# Shaping a nanobody against antibiotic biosynthesis monooxygenase

The starting design is a nanobody that meets its target, antibiotic biosynthesis monooxygenase, mainly through CDR2 and the neighbouring framework. All structures and outcomes here are computed, and none has been confirmed by experiment.

Target: MSQYIAMNRFLVIPENEEAFQKRWLDREVLLKTVPGFVSFQFLKGPEKEGARLYASHTVWDSYDAFVAWTQSEQFRQAHAGAGQGRALTAGPPVFEGFSVLQNVTV

Starting design: QVQLQESGGGLVQPGGSLRLSCAASGSISGRYSNGWYRQPPGKQREWVATIDMFGLIYYADSVKGRFAISRDNAKNTVYLQMNDLKPEDTAVYYCNARYSDRQSWGQGTQVTVSS

Computed backbone of the complex, before any changes:
Amino acid sequence: MSQYIAMNRFLVIPENEEAFQKRWLDREVLLKTVPGFVSFQFLKGPEKEGARLYASHTVWDSYDAFVAWTQSEQFRQAHAGAGQGRALTAGPPVFEGFSVLQNVTV
Amino acid sequence: QVQLQESGGGLVQPGGSLRLSCAASGSISGRYSNGWYRQPPGKQREWVATIDMFGLIYYADSVKGRFAISRDNAKNTVYLQMNDLKPEDTAVYYCNARYSDRQSWGQGTQVTVSS
């Protein structure tokens, strides 16, 4: 079973970046107890055409582990209040999922 | 390729409500992110609301608290309930289905909020 990477991309206009970073960095992280969770990184990317790319990068042991997560009580709890507060982004997050074909480490 | 058809637009007074519907030609649950966009007169199309493939819901700040997006998987239909409508909500409303890097758009339905 190959690992699976779930990525959400966010486009954030400059005046909202500080608030956006704070919202993400101050959140309660519920993923640590989820079966098959491997790692999470919140990424600051390049600015293009007046908005900066941010991404959540989540690694899972398998696609099945990711699917189980999306159907779990922990997923529901982590997303309780989703859409509350200011949006801060220029549109909805964009999801893309990846199966890992090669993993090279030290 | 999924085909989308909007309905439910019309003329309404400020403070009124409308419910838009978007019928899809095939199953949209679990595969598509569905959204509503609008194009005000003389302006660029802007995002309004999204219900993603996991069922998570997002709103633009200008409509949050007044609009509600929902999806009925059995009917392959996405809805936008619009409450407390304002003149600035006047636009052609388009529904959208996104799968990976592909998007499908409806033909649009006119919403006019005028006293």
């Amino acid at each position: 079973m190959s690992q699976y990477i779930a990525m959400n991309r966010f486009l954030v206009i400059p005046e909202n970046e500080e608030a956006f970073q704070k919202r993400w960095l101050d959140r309660e992280v519920l993923l640590k107890t989820v079966p098959g969770f491997v790692s999470f990184q919140f990424l600051k990317g390049p600015e293009k055409e007046g908005a900066r790319l941010y991404a959540s990068h989540t690694v899972w042991d398998s696609y099945d582990a990711f699917v189980a997560w999306t159907q779990s009580e922990q997923f529901r709890q982590a997303h309780a209040g989703a859409g509350q507060g200011r949006a801060l982004t220029a549109g909805p997050p964009v999801f893309e999922g990846f199966s890992v074909l090669q993993n090279v480490t030290v | 390729q999924v085909q989308l058809q909007e309905s439910g637009g019309g003329l309404v007074q400020p403070g009124g409500s409308l419910r838009l519907s978007c019928a899809a030609s095939g199953s949209i649950s679990g595969r598509y992110s569905n959204g509503w966009y609008r194009q005000p007169p003389g302006k660029q199309r802007e995002w309004v609301a999204t219900i993603d493939m996991f069922g998570l819901i997002y709103y633009a700040d200008s409509v949050k608290g007044r609009f509600a997006i929902s999806r009925d998987n059995a009917k392959n239909t996405v809805y936008l309930q619009m409450n407390d409508l304002k003149p600035e909500d006047t636009a052609v409303y388009y529904c959208n289905a996104r799968y990976s890097d592909r998007q499908s758009w409806g033909q649009g339905t006119q919403v006019t909020v005028s006293s």

Numbering runs sequentially along each chain, not by an antibody scheme. In CDR2, the binder's F54 nestles among target F66, T70, F75 and F95, while L56 lies against target F75 and H79. Binder W47, T50, Y58, R98 and M53 line the target's stretch from G91 to F95. Framework residues D61 and K64 hydrogen-bond to the backbone of a target loop.

Each candidate is made from, and compared with, the working design, meaning the best so far. All changes are in the binder.

## T50Q + L56E

Is T50Q + L56E predicted to disrupt association with the target?

Result: Yes, severely. T50 rests on target P92, and L56 on target F75 and H79. A longer polar side chain and a charged one plausibly suit these ring surfaces poorly, but the candidate has no reliable placement to examine. The starting design stays.

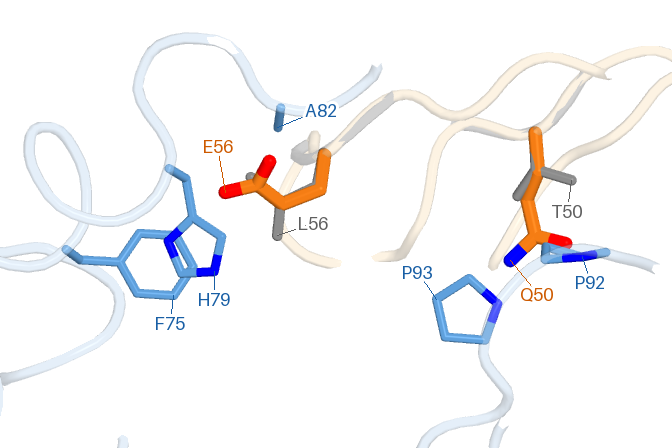
T50Q + L56E laid onto the earlier pose near target F75, H79 and P92, with old side chains gray, new ones orange and target residues blue. Each close-up shows one of several predicted models, with close polar atoms joined by dashes; the text follows the consensus of the predictions, so the two can differ.

## F54L + Y59K

Would F54L + Y59K be expected to raise or lower binding?

Result: Lower it sharply, and no dependable pose emerges. Leucine stays hydrophobic but gives up the flat ring that sits among three target phenylalanines. Y59 only grazes target A87, so F54L is the likelier cause, though it is not tested alone. Neither is kept.

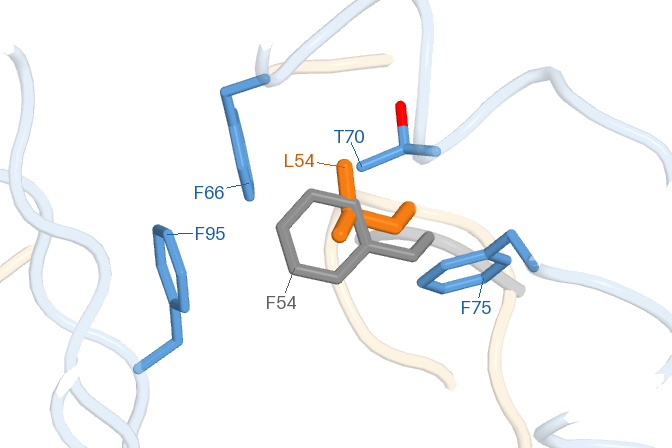
F54L beside target F66, T70, F75 and F95.

## F54M + I57T + Y59T

Is predicted binding worse or better with F54M + I57T + Y59T?

Result: Much worse, again with an uncertain placement. Flexible methionine may not fill the aromatic cluster as a rigid ring does. The threonines also replace light contacts, from I57 to target A82 and G83 and from Y59 to target A87. All are discarded.

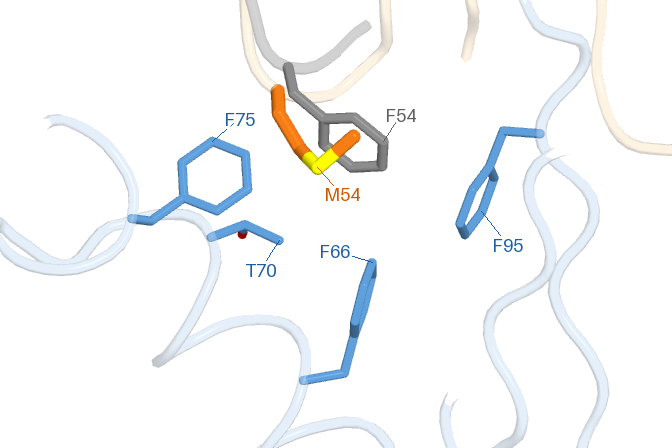
F54M among target F66, T70, F75 and F95.

## L56K + I57L + Y58M

How would predicted binding shift if the binder took on L56K + I57L + Y58M?

Result: It would weaken greatly, leaving the pose unresolved. Lysine brings charge to the contact with target F75 and H79, and methionine removes the ring lying against target P93. Aromatic rings pair well with proline, so either could matter, as could I57L. The starting design remains.

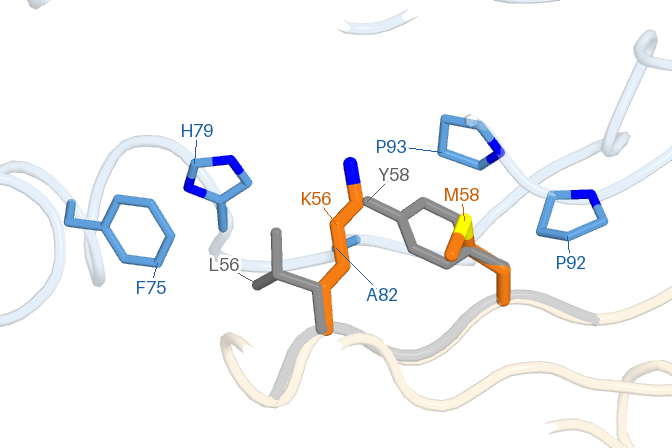
L56K + Y58M laid onto the earlier pose near target F75, H79 and P93.

## M53Q + D101L

Does M53Q + D101L bring about stronger predicted binding?

Result: Yes, and this becomes the working design. Q53 touches target F95 more lightly than methionine did. In CDR3, D101 had no lasting contact, whereas L101 brushes target E96. Removing a negative charge near that glutamate may help, but the two changes cannot be separated.

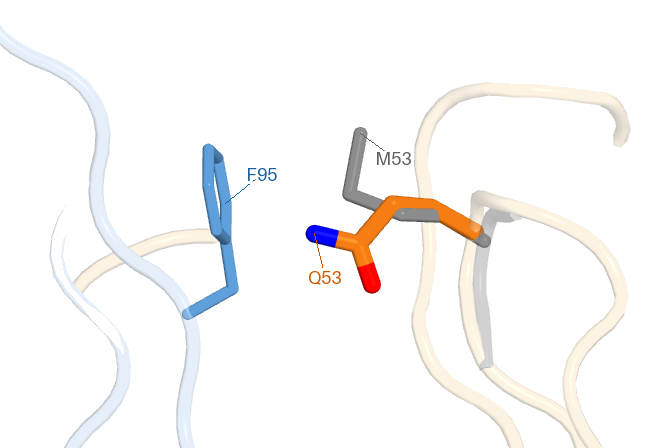
M53Q next to target F95.

## R31E + L56I + S100G

What would you anticipate for binding with R31E + L56I + S100G?

Result: Essentially no predicted difference. Isoleucine preserves leucine's hydrophobic contact with target F75 and H79. Position 31, in CDR1, stays off the target with either charge, and G100 gains only a faint touch on target V94. None is carried forward.

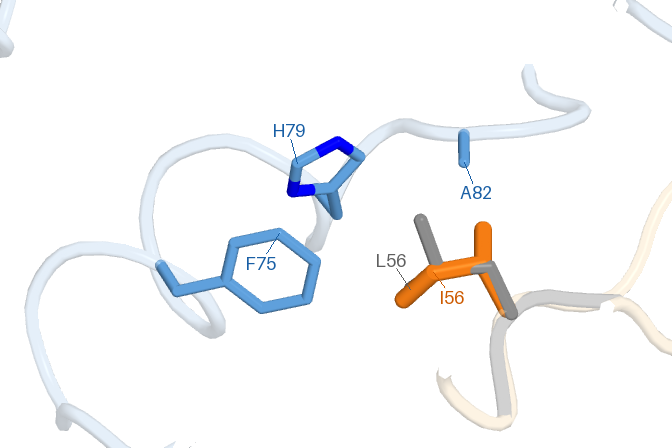
L56I beside target F75, H79 and A82.

## L56I + S100G

Is L56I + S100G predicted to disrupt association?

Result: No, association looks unaffected, so R31E apparently added little. I56 holds the same contacts, G100 skims target V94 and F95, and L101 settles against target E96. These small additions bring no clear gain, and the working design stands.

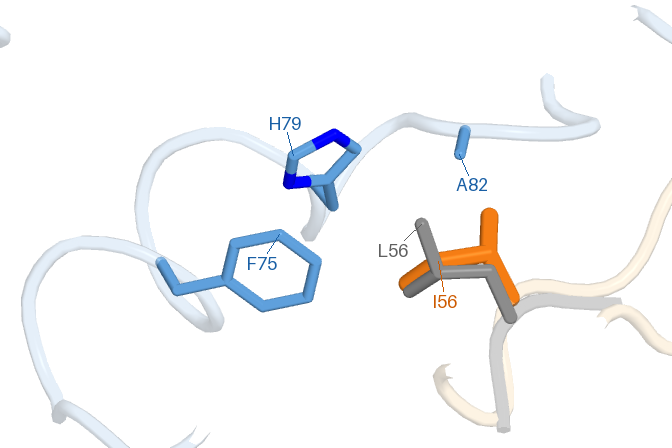
L56I against target F75, H79 and A82.

## S100R + L101P

Would S100R + L101P be expected to raise or lower binding?

Result: Lower it, most likely. Arginine could in principle pair with target E96, but like the serine it finds no stable partner. Proline loses leucine's light contact with E96 and may constrain the loop. Both are dropped.

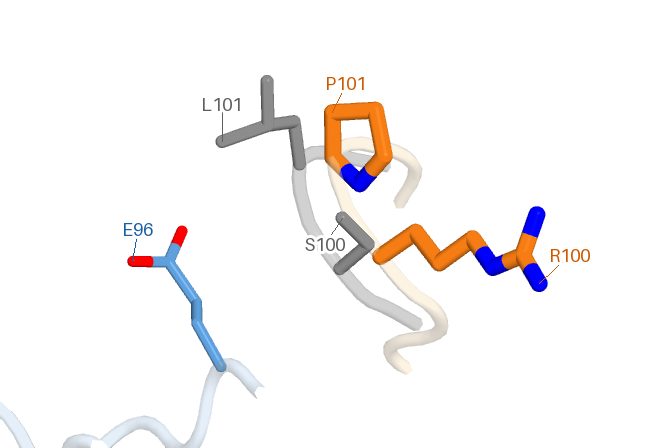
S100R + L101P near target E96.

## G30S + L56I + S100G

Is predicted binding worse or better with G30S + L56I + S100G?

Result: Neither, and the candidate is set aside. I56 again meets target F75 and H79, and G100 brushes target V94. Position 30 does not engage the target as glycine or serine, which may explain why G30S adds nothing evident.

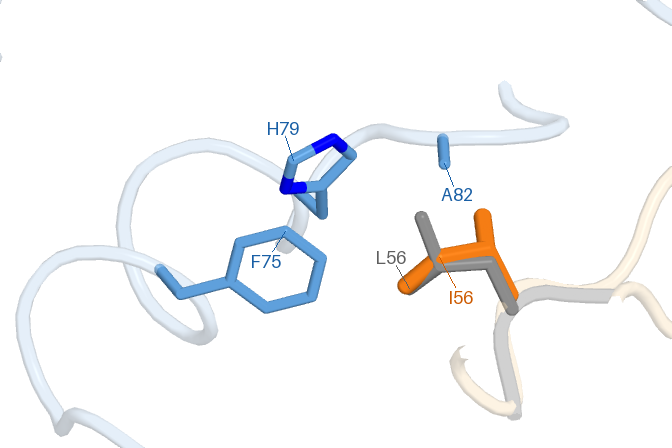
L56I with target F75, H79 and A82.

## G30S + R31E + L56I

How would binding shift with G30S + R31E + L56I?

Result: It would probably not shift. Both CDR1 positions remain outside the interface, and I56 covers the same target residues as leucine. The working design is unchanged.

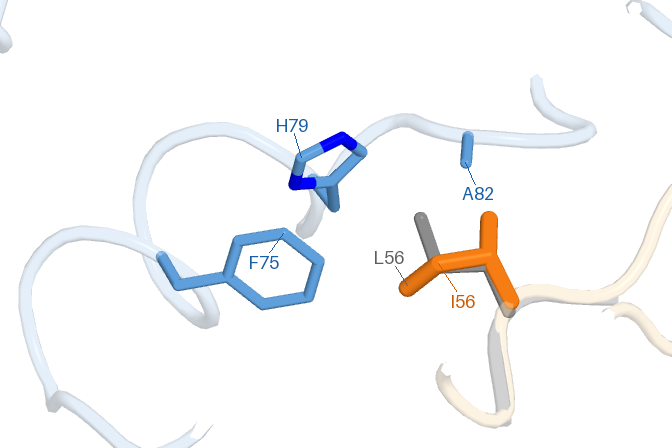
L56I alongside target F75, H79 and A82.

## S29F + Q53E + L56I

Does S29F + Q53E + L56I bring about stronger predicted binding?

Result: No, it about matches the working design, which stays. F29 finds no partner despite its bulk, and I56 keeps the usual contacts. E53 sits more fully against target F95 than glutamine did, suggesting that this position tolerates a charge.

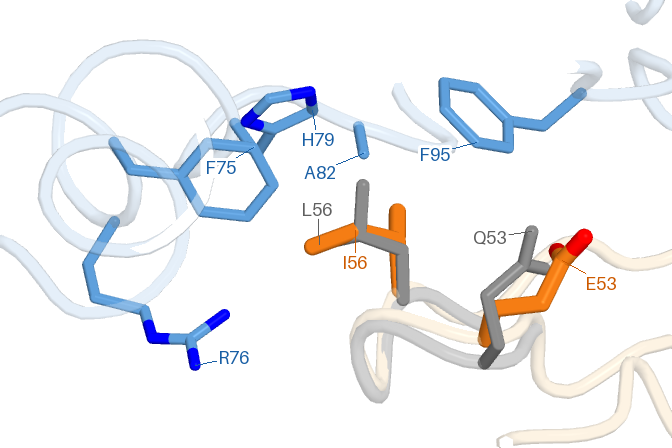
L56I + Q53E near target F75, R76, H79 and F95.

## Y59R + R98P + L101I

What would you anticipate with Y59R + R98P + L101I?

Result: A steep predicted decline, with no trustworthy pose. The old residues touch target A87, V94 and E96, respectively, only lightly, so lost contacts explain little. Proline may distort the base of CDR3, but that is a guess. None is retained.

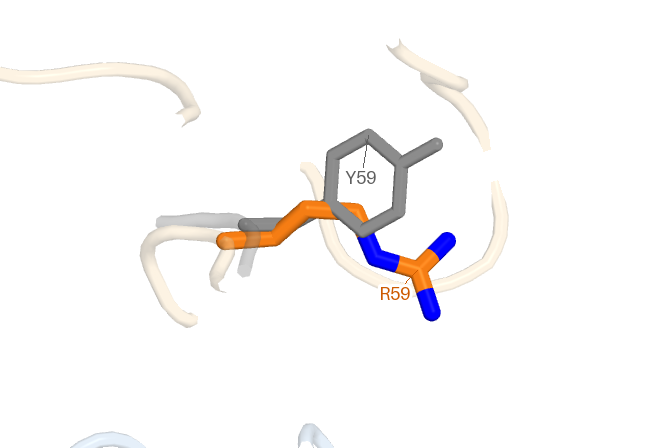
Y59R, with no target residue close enough to be drawn.

## S33A + L56I + R98Q

Is S33A + L56I + R98Q predicted to disrupt association?

Result: No, association is promoted, and this becomes the working design. The shorter, neutral Q98 lies snugly against target V94, which arginine only grazed in the previous working design. Binder S100 also gains a hydrogen bond to target E96.

I56 keeps its contacts and has so far appeared only in neutral candidates. That points toward R98Q or S33A, which stays off the target but could influence loop shape. Neither is isolated.

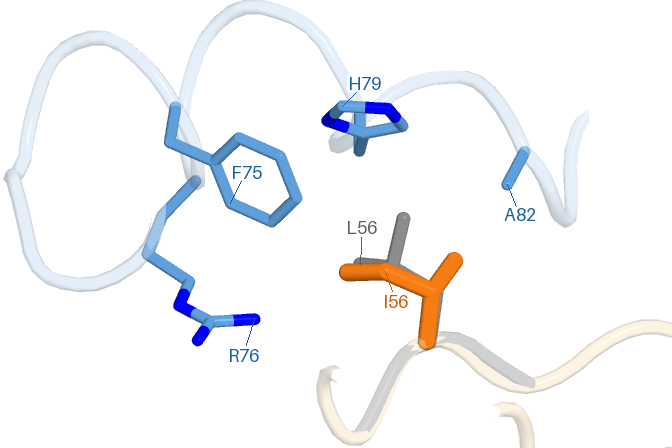
L56I beside target F75, R76, H79 and A82.

## T50I + L101F

Would T50I + L101F be expected to raise or lower binding?

Result: Lower it greatly. I50 still meets target P92, and F101 takes over leucine's now close contact with target E96, but Q98 loses its hold on target V94. Added bulk may shift the fit along this strand. Both changes are rejected.

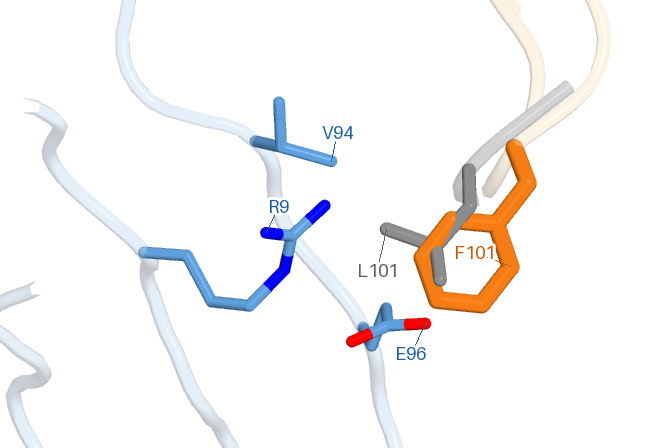
L101F near target R9, V94 and E96.

## F54V + I57M

Is predicted binding worse or better with F54V + I57M?

Result: Far worse, with no convincing placement. In the working design, F54 occupies the aromatic cluster and its backbone hydrogen-bonds to target R76. Valine is probably too short to span the cluster, though I57M also alters a slight contact with target A82. Neither is adopted.

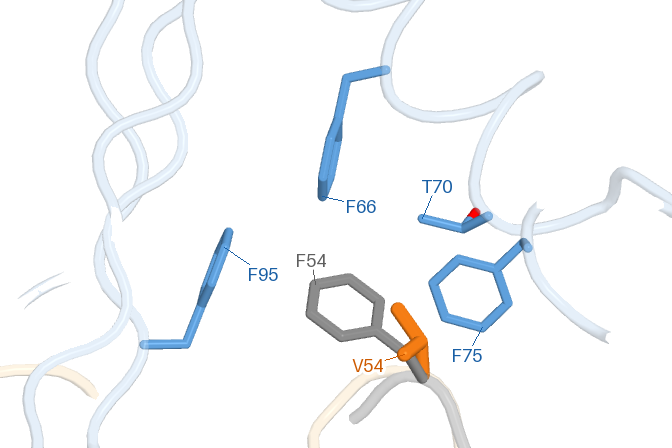
F54V facing target F66, T70, F75 and F95.

## F54P + I56L + L101Y

How would predicted binding shift with F54P + I56L + L101Y?

Result: It would weaken drastically, and the pose becomes uncertain. Proline removes the aromatic ring and restricts the backbone that bonds to target R76. I56L restores a tolerated residue, while tyrosine adds bulk beside target E96 and may share the blame. The working design holds.

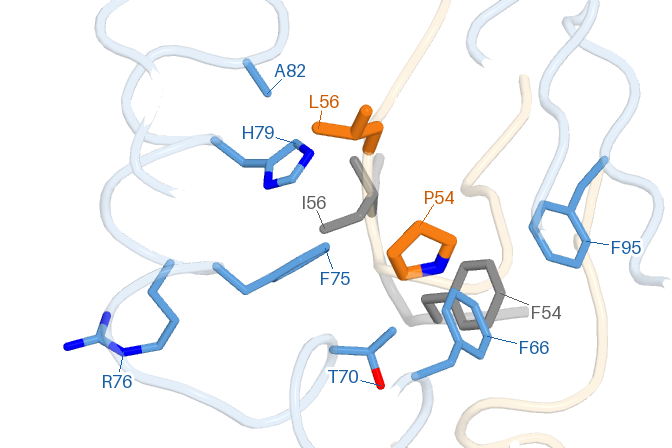
F54P + I56L near target F66, F75, R76, H79 and F95.

## G30S + I57L + Q103P

Does G30S + I57L + Q103P bring about stronger predicted binding?

Result: No, binding is expected to weaken, so none is kept. L57 skims target G83 as well as A82, and positions 30 and 103 stay clear of the target. Yet Q98 loses its contact with target V94. Since G30S seemed harmless earlier, I57L or Q103P may be acting indirectly.

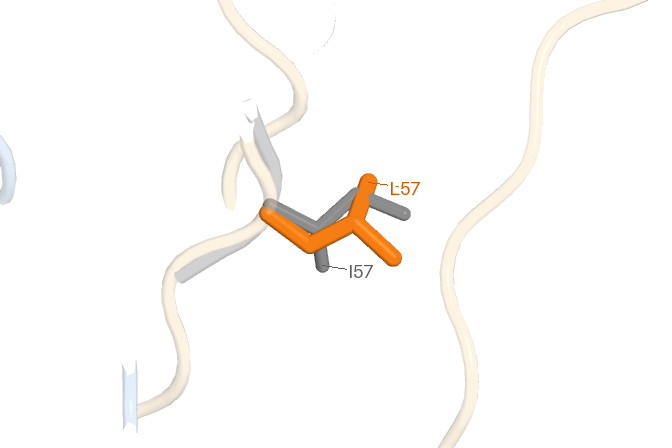
I57L, with no target residue near enough to be shown.

## I57L + Q98L + S100L

What would you anticipate with I57L + Q98L + S100L?

Result: A large predicted decline. Although more hydrophobic, L98 reaches target V94 less well than glutamine. L100 has no hydroxyl and loses both the hydrogen bond and the close contact with target E96. L57 again just brushes target A82 and G83. The CDR3 losses are a plausible cause, and the candidate is dropped.

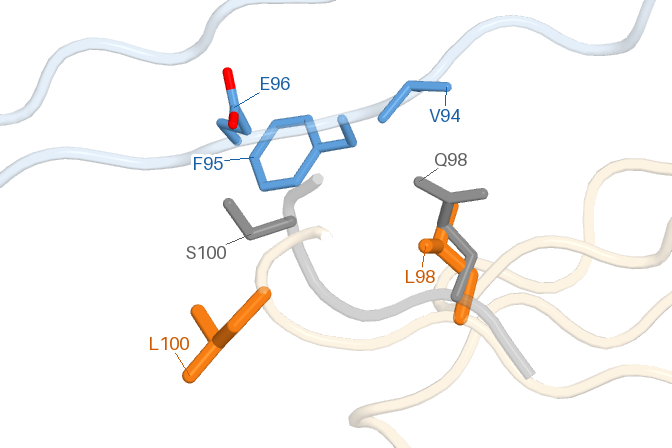
Q98L + S100L near target V94, F95 and E96.

## The final design

The best design overall carries S33A + M53Q + L56I + R98Q + D101L. It is predicted to bind far better than the start, with moderate confidence in the modelled interface.

Final design: QVQLQESGGGLVQPGGSLRLSCAASGSISGRYANGWYRQPPGKQREWVATIDQFGIIYYADSVKGRFAISRDNAKNTVYLQMNDLKPEDTAVYYCNAQYSLRQSWGQGTQVTVSS

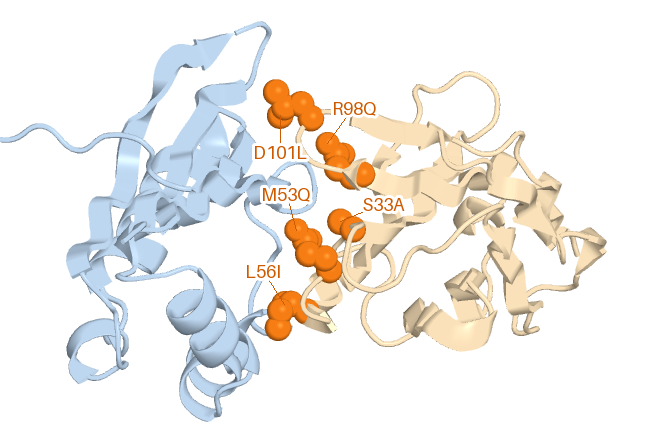
The final complex, with the target pale blue, the binder pale orange and side chains that differ from the start as orange spheres.

## What this target wants

The predictions favor phenylalanine at binder position 54, among target F66, T70, F75 and F95. Every candidate replacing it fares far worse, though each carries other changes. Beside it, position 56 suits leucine or isoleucine against target F75 and H79, while position 53 accepts glutamine or glutamate against target F95.

They also favor keeping binder W47, T50 and Y58 along target G91 to P93. Binder D61 and K64 hydrogen-bond to the backbone of target A87 and G85, respectively, although these two and W47 are never varied.

In CDR3, the favored set is glutamine at 98 against target V94, with serine at 100 and leucine at 101 against target E96. Changes at binder positions 29 to 31 appear to offer little.

As far as these combined changes show, avoid charge at 56, larger residues at 50 and 100, aromatic rings at 101 and prolines in CDR3. Be cautious at 57 and 59 too, since their contacts are slight but every candidate altering them is predicted to bind less well.